# Designing a nanobody against a Chloroflexota response regulator domain

The target is a response regulatory domain-containing protein from Chloroflexota.

Target sequence: MVAWNSSGANKMQNILVISKDEEMLNVWTTFFREKNYQVICEKNPNEGLQTSRLLTPALIIIDLDLSQSEYLEFCRQIRSTTNGSILVLASKNNESDISNYYQVGADELITKPVNPMAVLIKAITRLARQEWITPRKEVVQVHV

Starting nanobody: EVQLVESGGGLVQAGGSLRLSCVASGITVSKELMAWYRQPPGNERDWVATIYPQYTDYADSVKGRFTVSRDNAKNTLYLQMNSLEPEDTATYYCWDWYSDIWGQGTLVTVSS

A model of the two together, with the target as the first chain:
């Protein structure tokens, strides 16, 4: 039984939430902070991107009201800043939309409207998988 | 000390049913955010179902077939699994959010 980091260094991981929905933010913040995650909230895409570059978060939840083309480009930009998990909340998703989000590097696409607890569970599952099975995602975008 | 002990796994034919139990000590099941996960052979551990006061949710692959519930008097979490399919073959774990404690798992094998 080997701990994640046997050296015992500071394990506070950053969670970035990019959303204007204060009710959902309150739910997630409450649960994550009880587990010693640092939750940073940004309301704007540009600020969210800058924070992701600075902090390289373990998890990013994106909940914005953008056109699909803007959203996909933003997800691509976020993916380039971190190997952490990216959860995207979006409305009116068909099968083509789903594939496009995964192709730009999203790990989960969640269709709104959605209960904030459902988002929390997907987030927890992603964080738990990072601890159990593999090093952080090796970017497979370099195909051979 | 928090302990979670799963039981109820076994071999079952496709279309059959099983009920898994997770007996808890060191926590009060009725107040906790708890979940069932499963690890299919050779694959990653995947989320199955979650229960919290006034909230339940399920993975799409099990909706309508699986039901999570609890018995507060026995401090036990249940997973009722109906209409089992070979793809449900996995080791099933219960998990508690606040303690971050997992059980040791119980194996479910669904034969065709």
């Amino acid at each position: 039984m080997v701990a994640w980091n046997s050296s015992g260094a500071n394990k506070m991981q950053n969670i970035l939430v990019i959303s204007k929905d204060e009710e959902m933010l309150n739910v997630w913040t409450t649960f994550f902070r009880e587990k010693n995650y640092q939750v940073i909230c940004e309301k704007n895409p540009n600020e969210g991107l800058q924070t992701s570059r600075l902090l390289t978060p373990a998890l990013i939840i994106i909940d914005l009201d953008l056109s699909q083309s803007e959203y996909l480009e933003f997800c691509r930009q976020i993916r380039s800043t971190t190997n952490g998990s990216i959860l995207v909340l979006a409305s009116k998703n068909n099968e083509s939309d789903i594939s496009n989000y995964y192709q730009v590097g999203a790990d989960e696409l969640i269709t709104k409207p959605v209960n904030p607890m459902a988002v929390l569970i997907k987030a927890i599952t992603r964080l738990a998988r990072q601890e159990w099975i593999t090093p952080r995602k090796e970017v497979v975008q370099v195909h051979v | 000390e928090v302990q979670l002990v799963e039981s109820g796994g076994g071999l079952v034919q496709a279309g059959g049913s099983l009920r898994l139990s997770c007996v808890a000590s060191g926590i009060t099941v009725s107040k906790e955010l708890m979940a069932w996960y499963r690890q299919p052979p050779g694959n990653e551990r995947d989320w199955v179902a979650t229960i919290y006061p006034q909230y339940t949710d399920y993975a799409d692959s099990v909706k309508g077939r699986f039901t999570v519930s609890r018995d507060n008097a026995k401090n036990t979490l249940y997973l009722q699994m109906n209409s089992l399919e070979p793809e449900d073959t996995a080791t099933y774990y219960c998990w508690d959010w606040y303690s971050d404690i997992w059980g040791q798992g119980t194996l479910v094998t669904v034969s065709s």

The site is mostly helical, spanning target residues 31–37 and 115–132, with hydrophobic side chains flanked by charged ones. All structures and outcomes here come from computation, and real binding may differ.

Each variant is compared with the template, the best design so far. Mutations are in the nanobody, numbered sequentially rather than by an antibody scheme.

## Leu33Val

What happens when Leu33 in CDR1 shrinks to valine?

Prediction: The mutation is disfavored by the calculation. Leucine lies against target Phe31 and Ile121, and the shorter valine may not bridge them, but the variant cannot be placed reliably.

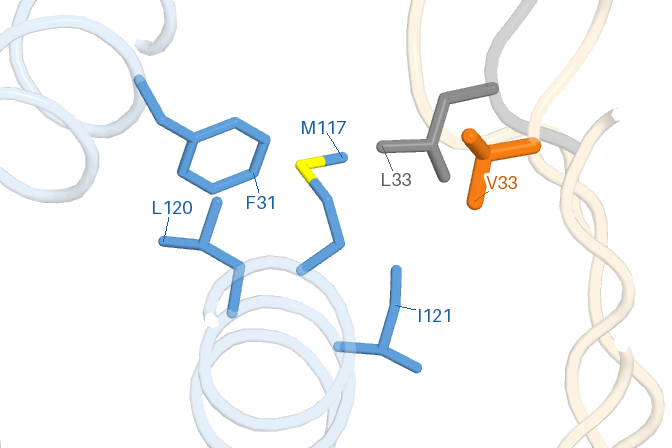
Leu33Val near target Phe31 and Ile121, with the old side chain gray, the new one orange and target residues blue. Throughout, dashed lines are the polar contacts of just the one model drawn; the description keeps to bonds found in a majority of the models.

## Tyr55His and Tyr98Phe

How do histidine in CDR2 and phenylalanine in CDR3 fare together?

Prediction: Computed binding goes down. Tyr55 touches target Asn115 and Met117 and hydrogen-bonds to the Ala118 backbone, while Tyr98 meets target Glu34. The new arrangement is uncertain, so neither mutation can be singled out.

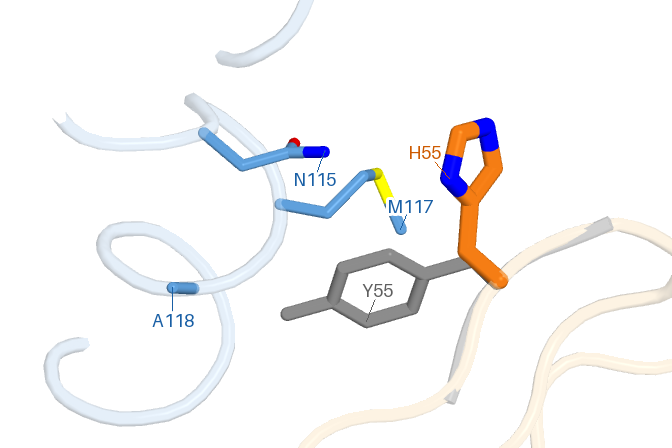
Tyr55His, laid onto the template's pose, near target Asn115, Met117 and Ala118.

## Tyr52Met and Asp100Ser

What follows from methionine in CDR2 and serine in CDR3?

Prediction: The pair is predicted to be advantageous and enters the template. Flexible Met52 keeps tyrosine's contacts with target Phe31 and Met117 and adds Ile121. Ser100 replaces a salt bridge to target Lys35 with a hydrogen bond, and removes a negative charge near target Glu131. Closer fit and reduced repulsion may both contribute.

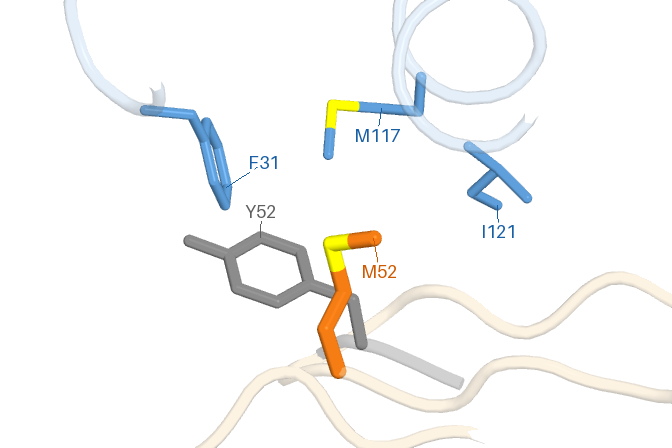
Tyr52Met with target Phe31, Met117 and Ile121.

## Tyr55Leu

Can leucine stand in for the CDR2 ring at 55?

Prediction: Leucine is predicted to impair binding. It retains target Met117 and Ile121 and adds Ala118, and binder Asp57 gains a salt bridge to target Lys122. However, framework Tyr37 loses target Thr125 and framework Trp47 loses target Ile121, suggesting that the nanobody sits differently.

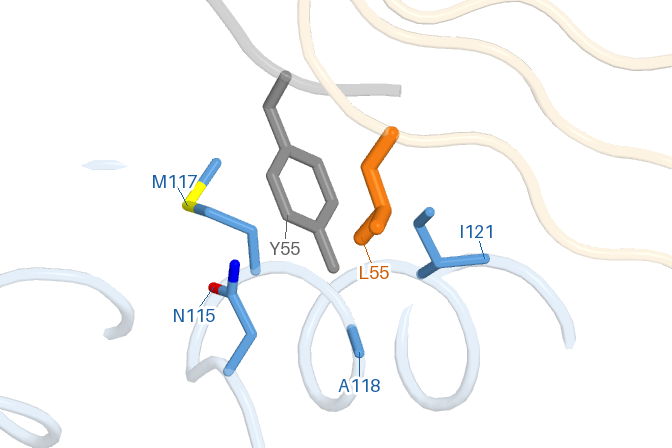
Tyr55Leu with target Met117, Ala118 and Ile121.

## Tyr98His and Ser100Arg

How does CDR3 respond to histidine and arginine?

Prediction: The calculation disfavors the pair. Arg100 forms a salt bridge with target Glu131 and contacts target Tyr37 and the Lys35 backbone. His98 gives up tyrosine's hydrogen bond to target Glu34, and binder Trp97 loses its backbone bond to Lys35.

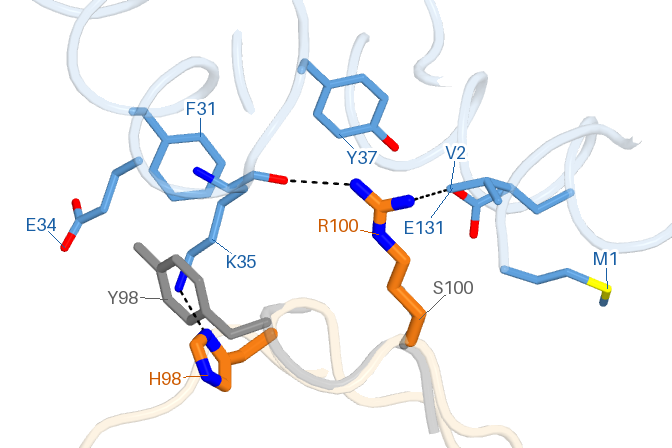
Ser100Arg and Tyr98His near target Glu34, Lys35, Tyr37 and Glu131.

## Ser100Arg

What does arginine do by itself?

Prediction: Computed binding falls here too. Arg100 again pairs with target Glu131, but binder Trp97 and Tyr98 lose their hydrogen bonds to target Lys35 and Glu34, and binder Trp102 leaves target Trp132. The long side chain seems to win its salt bridge at its neighbors' expense.

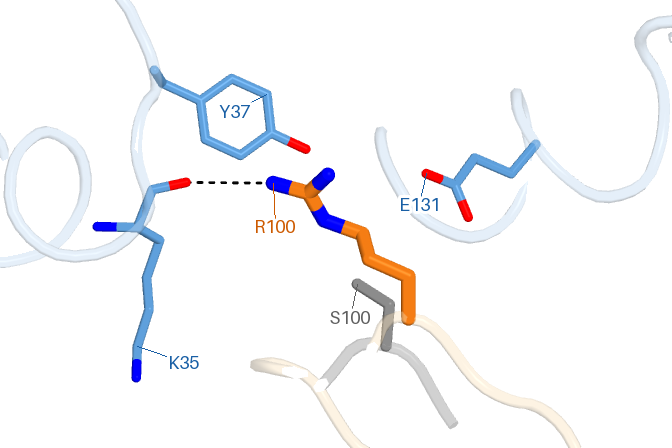
Ser100Arg with target Lys35, Tyr37 and Glu131.

## Tyr55Phe and Trp95Leu

What if Tyr55 loses its hydroxyl and Trp95 in CDR3 becomes leucine?

Prediction: This is predicted to be very damaging. Tyr55 covers target Met117 and Ile121, and Trp95 spans target Ile124 and Ala128. Leucine may be too small for that surface, but no dependable pose emerges and the two effects cannot be separated.

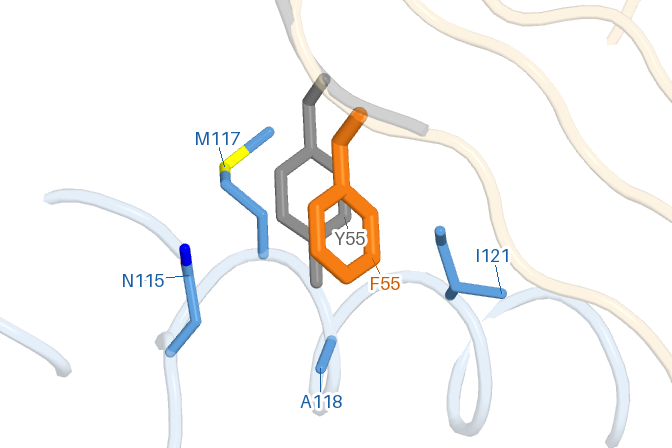
Tyr55Phe near target Met117, Ala118 and Ile121.

## Leu33Val with Met52 and Ser100 in place

How does valine fare in the current template?

Prediction: It is now predicted to improve binding and is kept. Leu33 touches target Phe31 and Ile124 here. Valine retains only Phe31, while binder Trp97 gains target Leu127. Since the same mutation was disfavored earlier, its value evidently depends on the surrounding residues, perhaps on how they settle into the freed space.

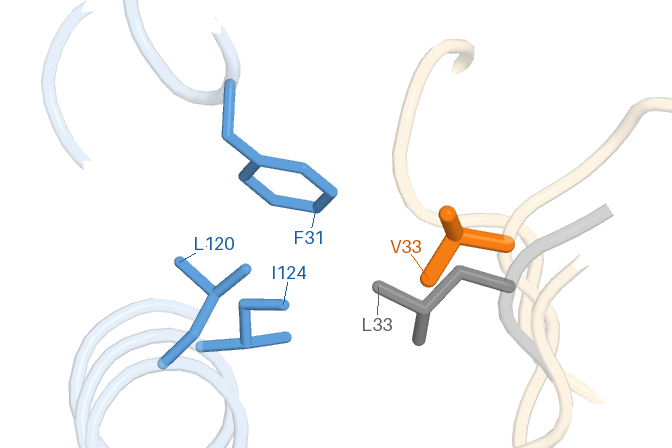
Leu33Val with target Phe31, Leu120 and Ile124.

## Glu32Ser and Tyr98Met

What comes of serine in CDR1 with methionine in CDR3?

Prediction: Computed binding rises, and both join the template. Position 32 has no consistent target contact before or after. Met98 stays against target Lys35, whose long carbon chain may suit it, but lacks tyrosine's hydrogen bond to Glu34. Binder Tyr37 and Tyr55 gain target Trp132 and Asn115, respectively. Neither mutation can claim the credit alone.

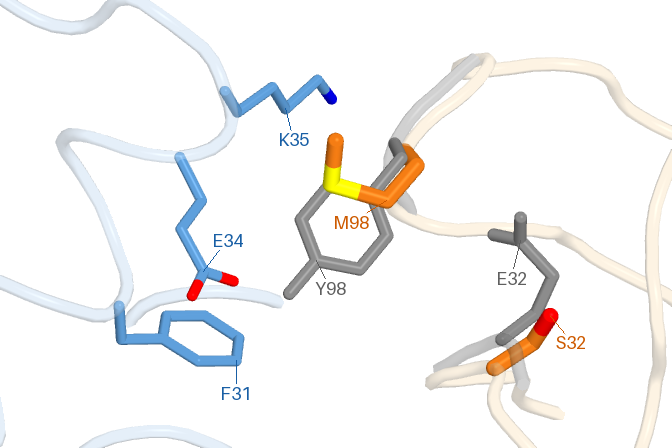
Tyr98Met and Glu32Ser near target Phe31, Glu34 and Lys35.

## Thr50Val and Ser100Ile

What if two hydroxyl side chains turn hydrophobic?

Prediction: Computed binding drops sharply, and the model finds no convincing placement. Thr50 in CDR2 rests against target Ile121, while Ser100 now hydrogen-bonds to both target Lys35 and Glu131. Isoleucine cannot make those bonds, a plausible cost, though valine may share the blame.

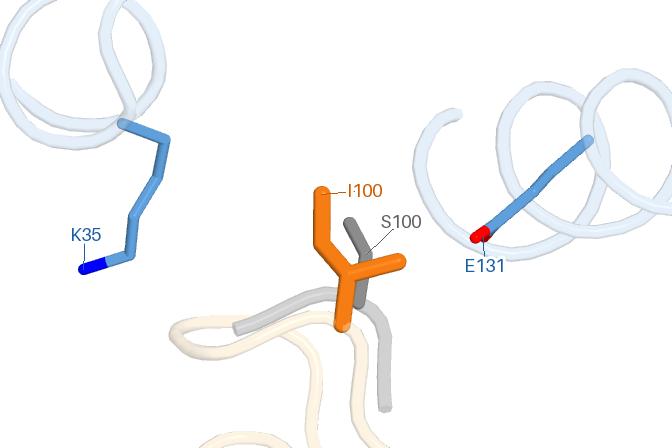
Ser100Ile near target Lys35 and Glu131.

## Asp57Ser

What does serine do in place of Asp57 in CDR2?

Prediction: It is predicted to be tolerated, with little change, so the template stands. Aspartate only grazes target Ala118 and Ile121, whereas serine settles against Ile121. Binder Met52 gains target Leu120 and binder Tyr37 loses packing with target Thr125, which may balance out.

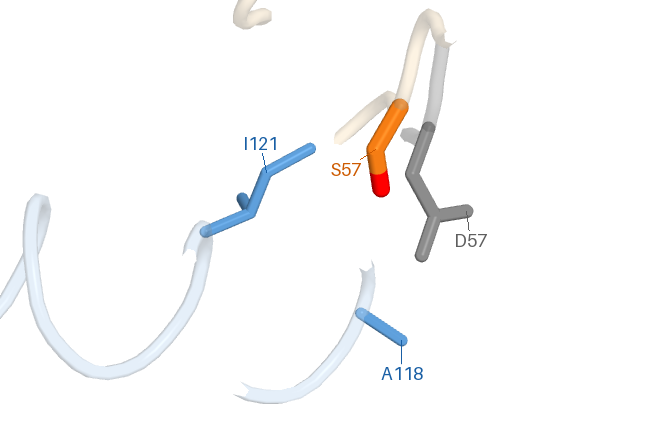
Asp57Ser with target Ala118 and Ile121.

## Met52Tyr and Ser100Asp

What if these two positions return to their starting residues?

Prediction: The reversal is strongly disfavored, and the pose becomes uncertain. Met52 lies against target Met117 and Ile121, where a rigid ring may fit poorly. Aspartate would replace serine's hydrogen bond to target Glu131 with a like charge.

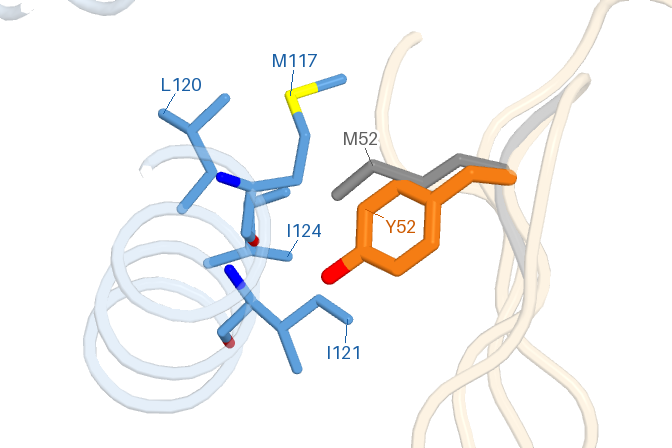
Met52Tyr, laid onto the template's pose, near target Met117, Leu120 and Ile121.

## Val33Arg and Ser100Asp

How do charges at 33 and 100 fare?

Prediction: They are predicted to impair binding severely. Arginine brings bulk and charge to valine's hydrophobic contact with target Phe31, and aspartate again risks repelling target Glu131. Without a trustworthy pose, either explanation is conjecture.

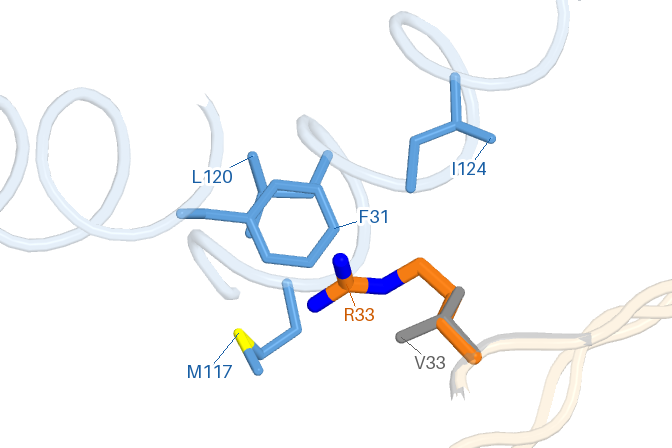
Val33Arg, laid onto the template's pose, near target Phe31, Met117 and Ile124.

## Asp57Glu and Met98Ala

What about lengthening Asp57 while shortening Met98?

Prediction: Computed binding goes far down. Glu57 reaches target Ile121, but Ala98 keeps little of methionine's contact with target Lys35. Binder Ser100 loses its hydrogen bond to target Glu131, and binder Tyr37 its links to target Thr125 and Trp132. Weaker CDR3 support is one possible cause, though neither mutation is tested alone.

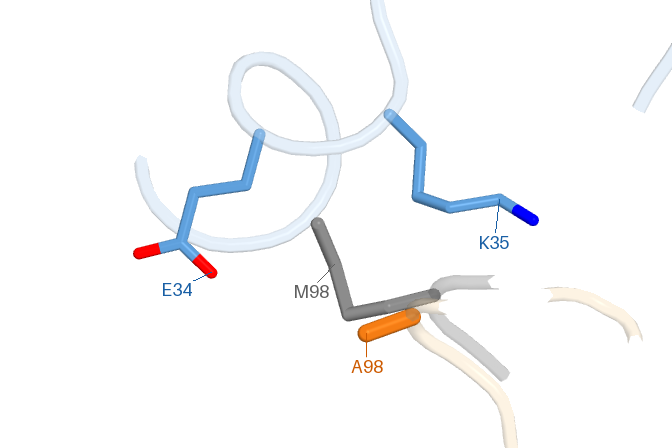
Met98Ala with target Glu34 and Lys35.

## Asp57Gly

What happens with no side chain at 57?

Prediction: Glycine is favored by the calculation and is adopted. It only brushes target Ile121. Binder Tyr37 loses its hydrogen bond to target Thr125 and its contact with Trp132, and binder Met52 loses target Ile121. These contacts do not explain the gain, though added backbone freedom might.

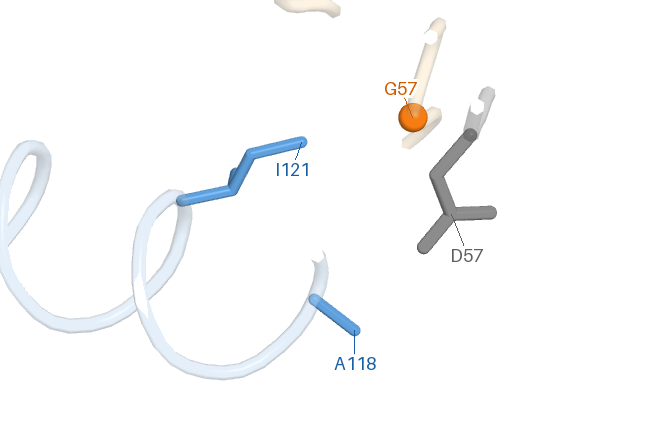
Asp57Gly with target Ala118 and Ile121.

## The resulting design

The best design carries Glu32Ser, Leu33Val, Tyr52Met, Asp57Gly, Tyr98Met and Asp100Ser. Its computed binding is far better than that of the starting nanobody, and its interface is modelled with confidence.

Final sequence: EVQLVESGGGLVQAGGSLRLSCVASGITVSKSVMAWYRQPPGNERDWVATIMPQYTGYADSVKGRFTVSRDNAKNTLYLQMNSLEPEDTATYYCWDWMSSIWGQGTLVTVSS

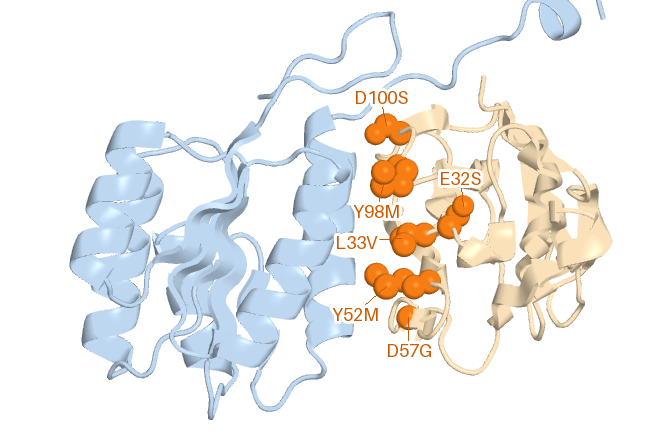
The final complex, with the target pale blue, the binder pale orange and side chains that differ from the start as orange spheres.

## What does this target want from a binder?

The predictions favor broad hydrophobic coverage of the helices. Binder Trp97 is central, touching target Phe31, Phe32, Lys35, Tyr37, Ile124 and Leu127, while binder Trp95 covers Ile124 and Ala128. Binder Val33 and Met52 meet target Phe31, with valine favored only once Met52 and Ser100 are present. Binder Trp47, Thr50 and Tyr55 gather around target Ile121, and every variant replacing Tyr55 is disfavored.

At the edges, the calculation favors designs with a small, neutral hydrogen-bonding residue at binder position 100, a long side chain at 98 beside target Lys35, and glycine at 57. Framework Glu44 pairs with target Arg129, and framework Gln39 and Arg45 contact target Trp132.

The predictions argue against leucine at 55 and arginine at 100, even though each brings a new salt bridge. Aspartate or isoleucine at 100, arginine at 33, leucine at 95 and alanine at 98 also look unfavorable, although those mutations are tested only in pairs.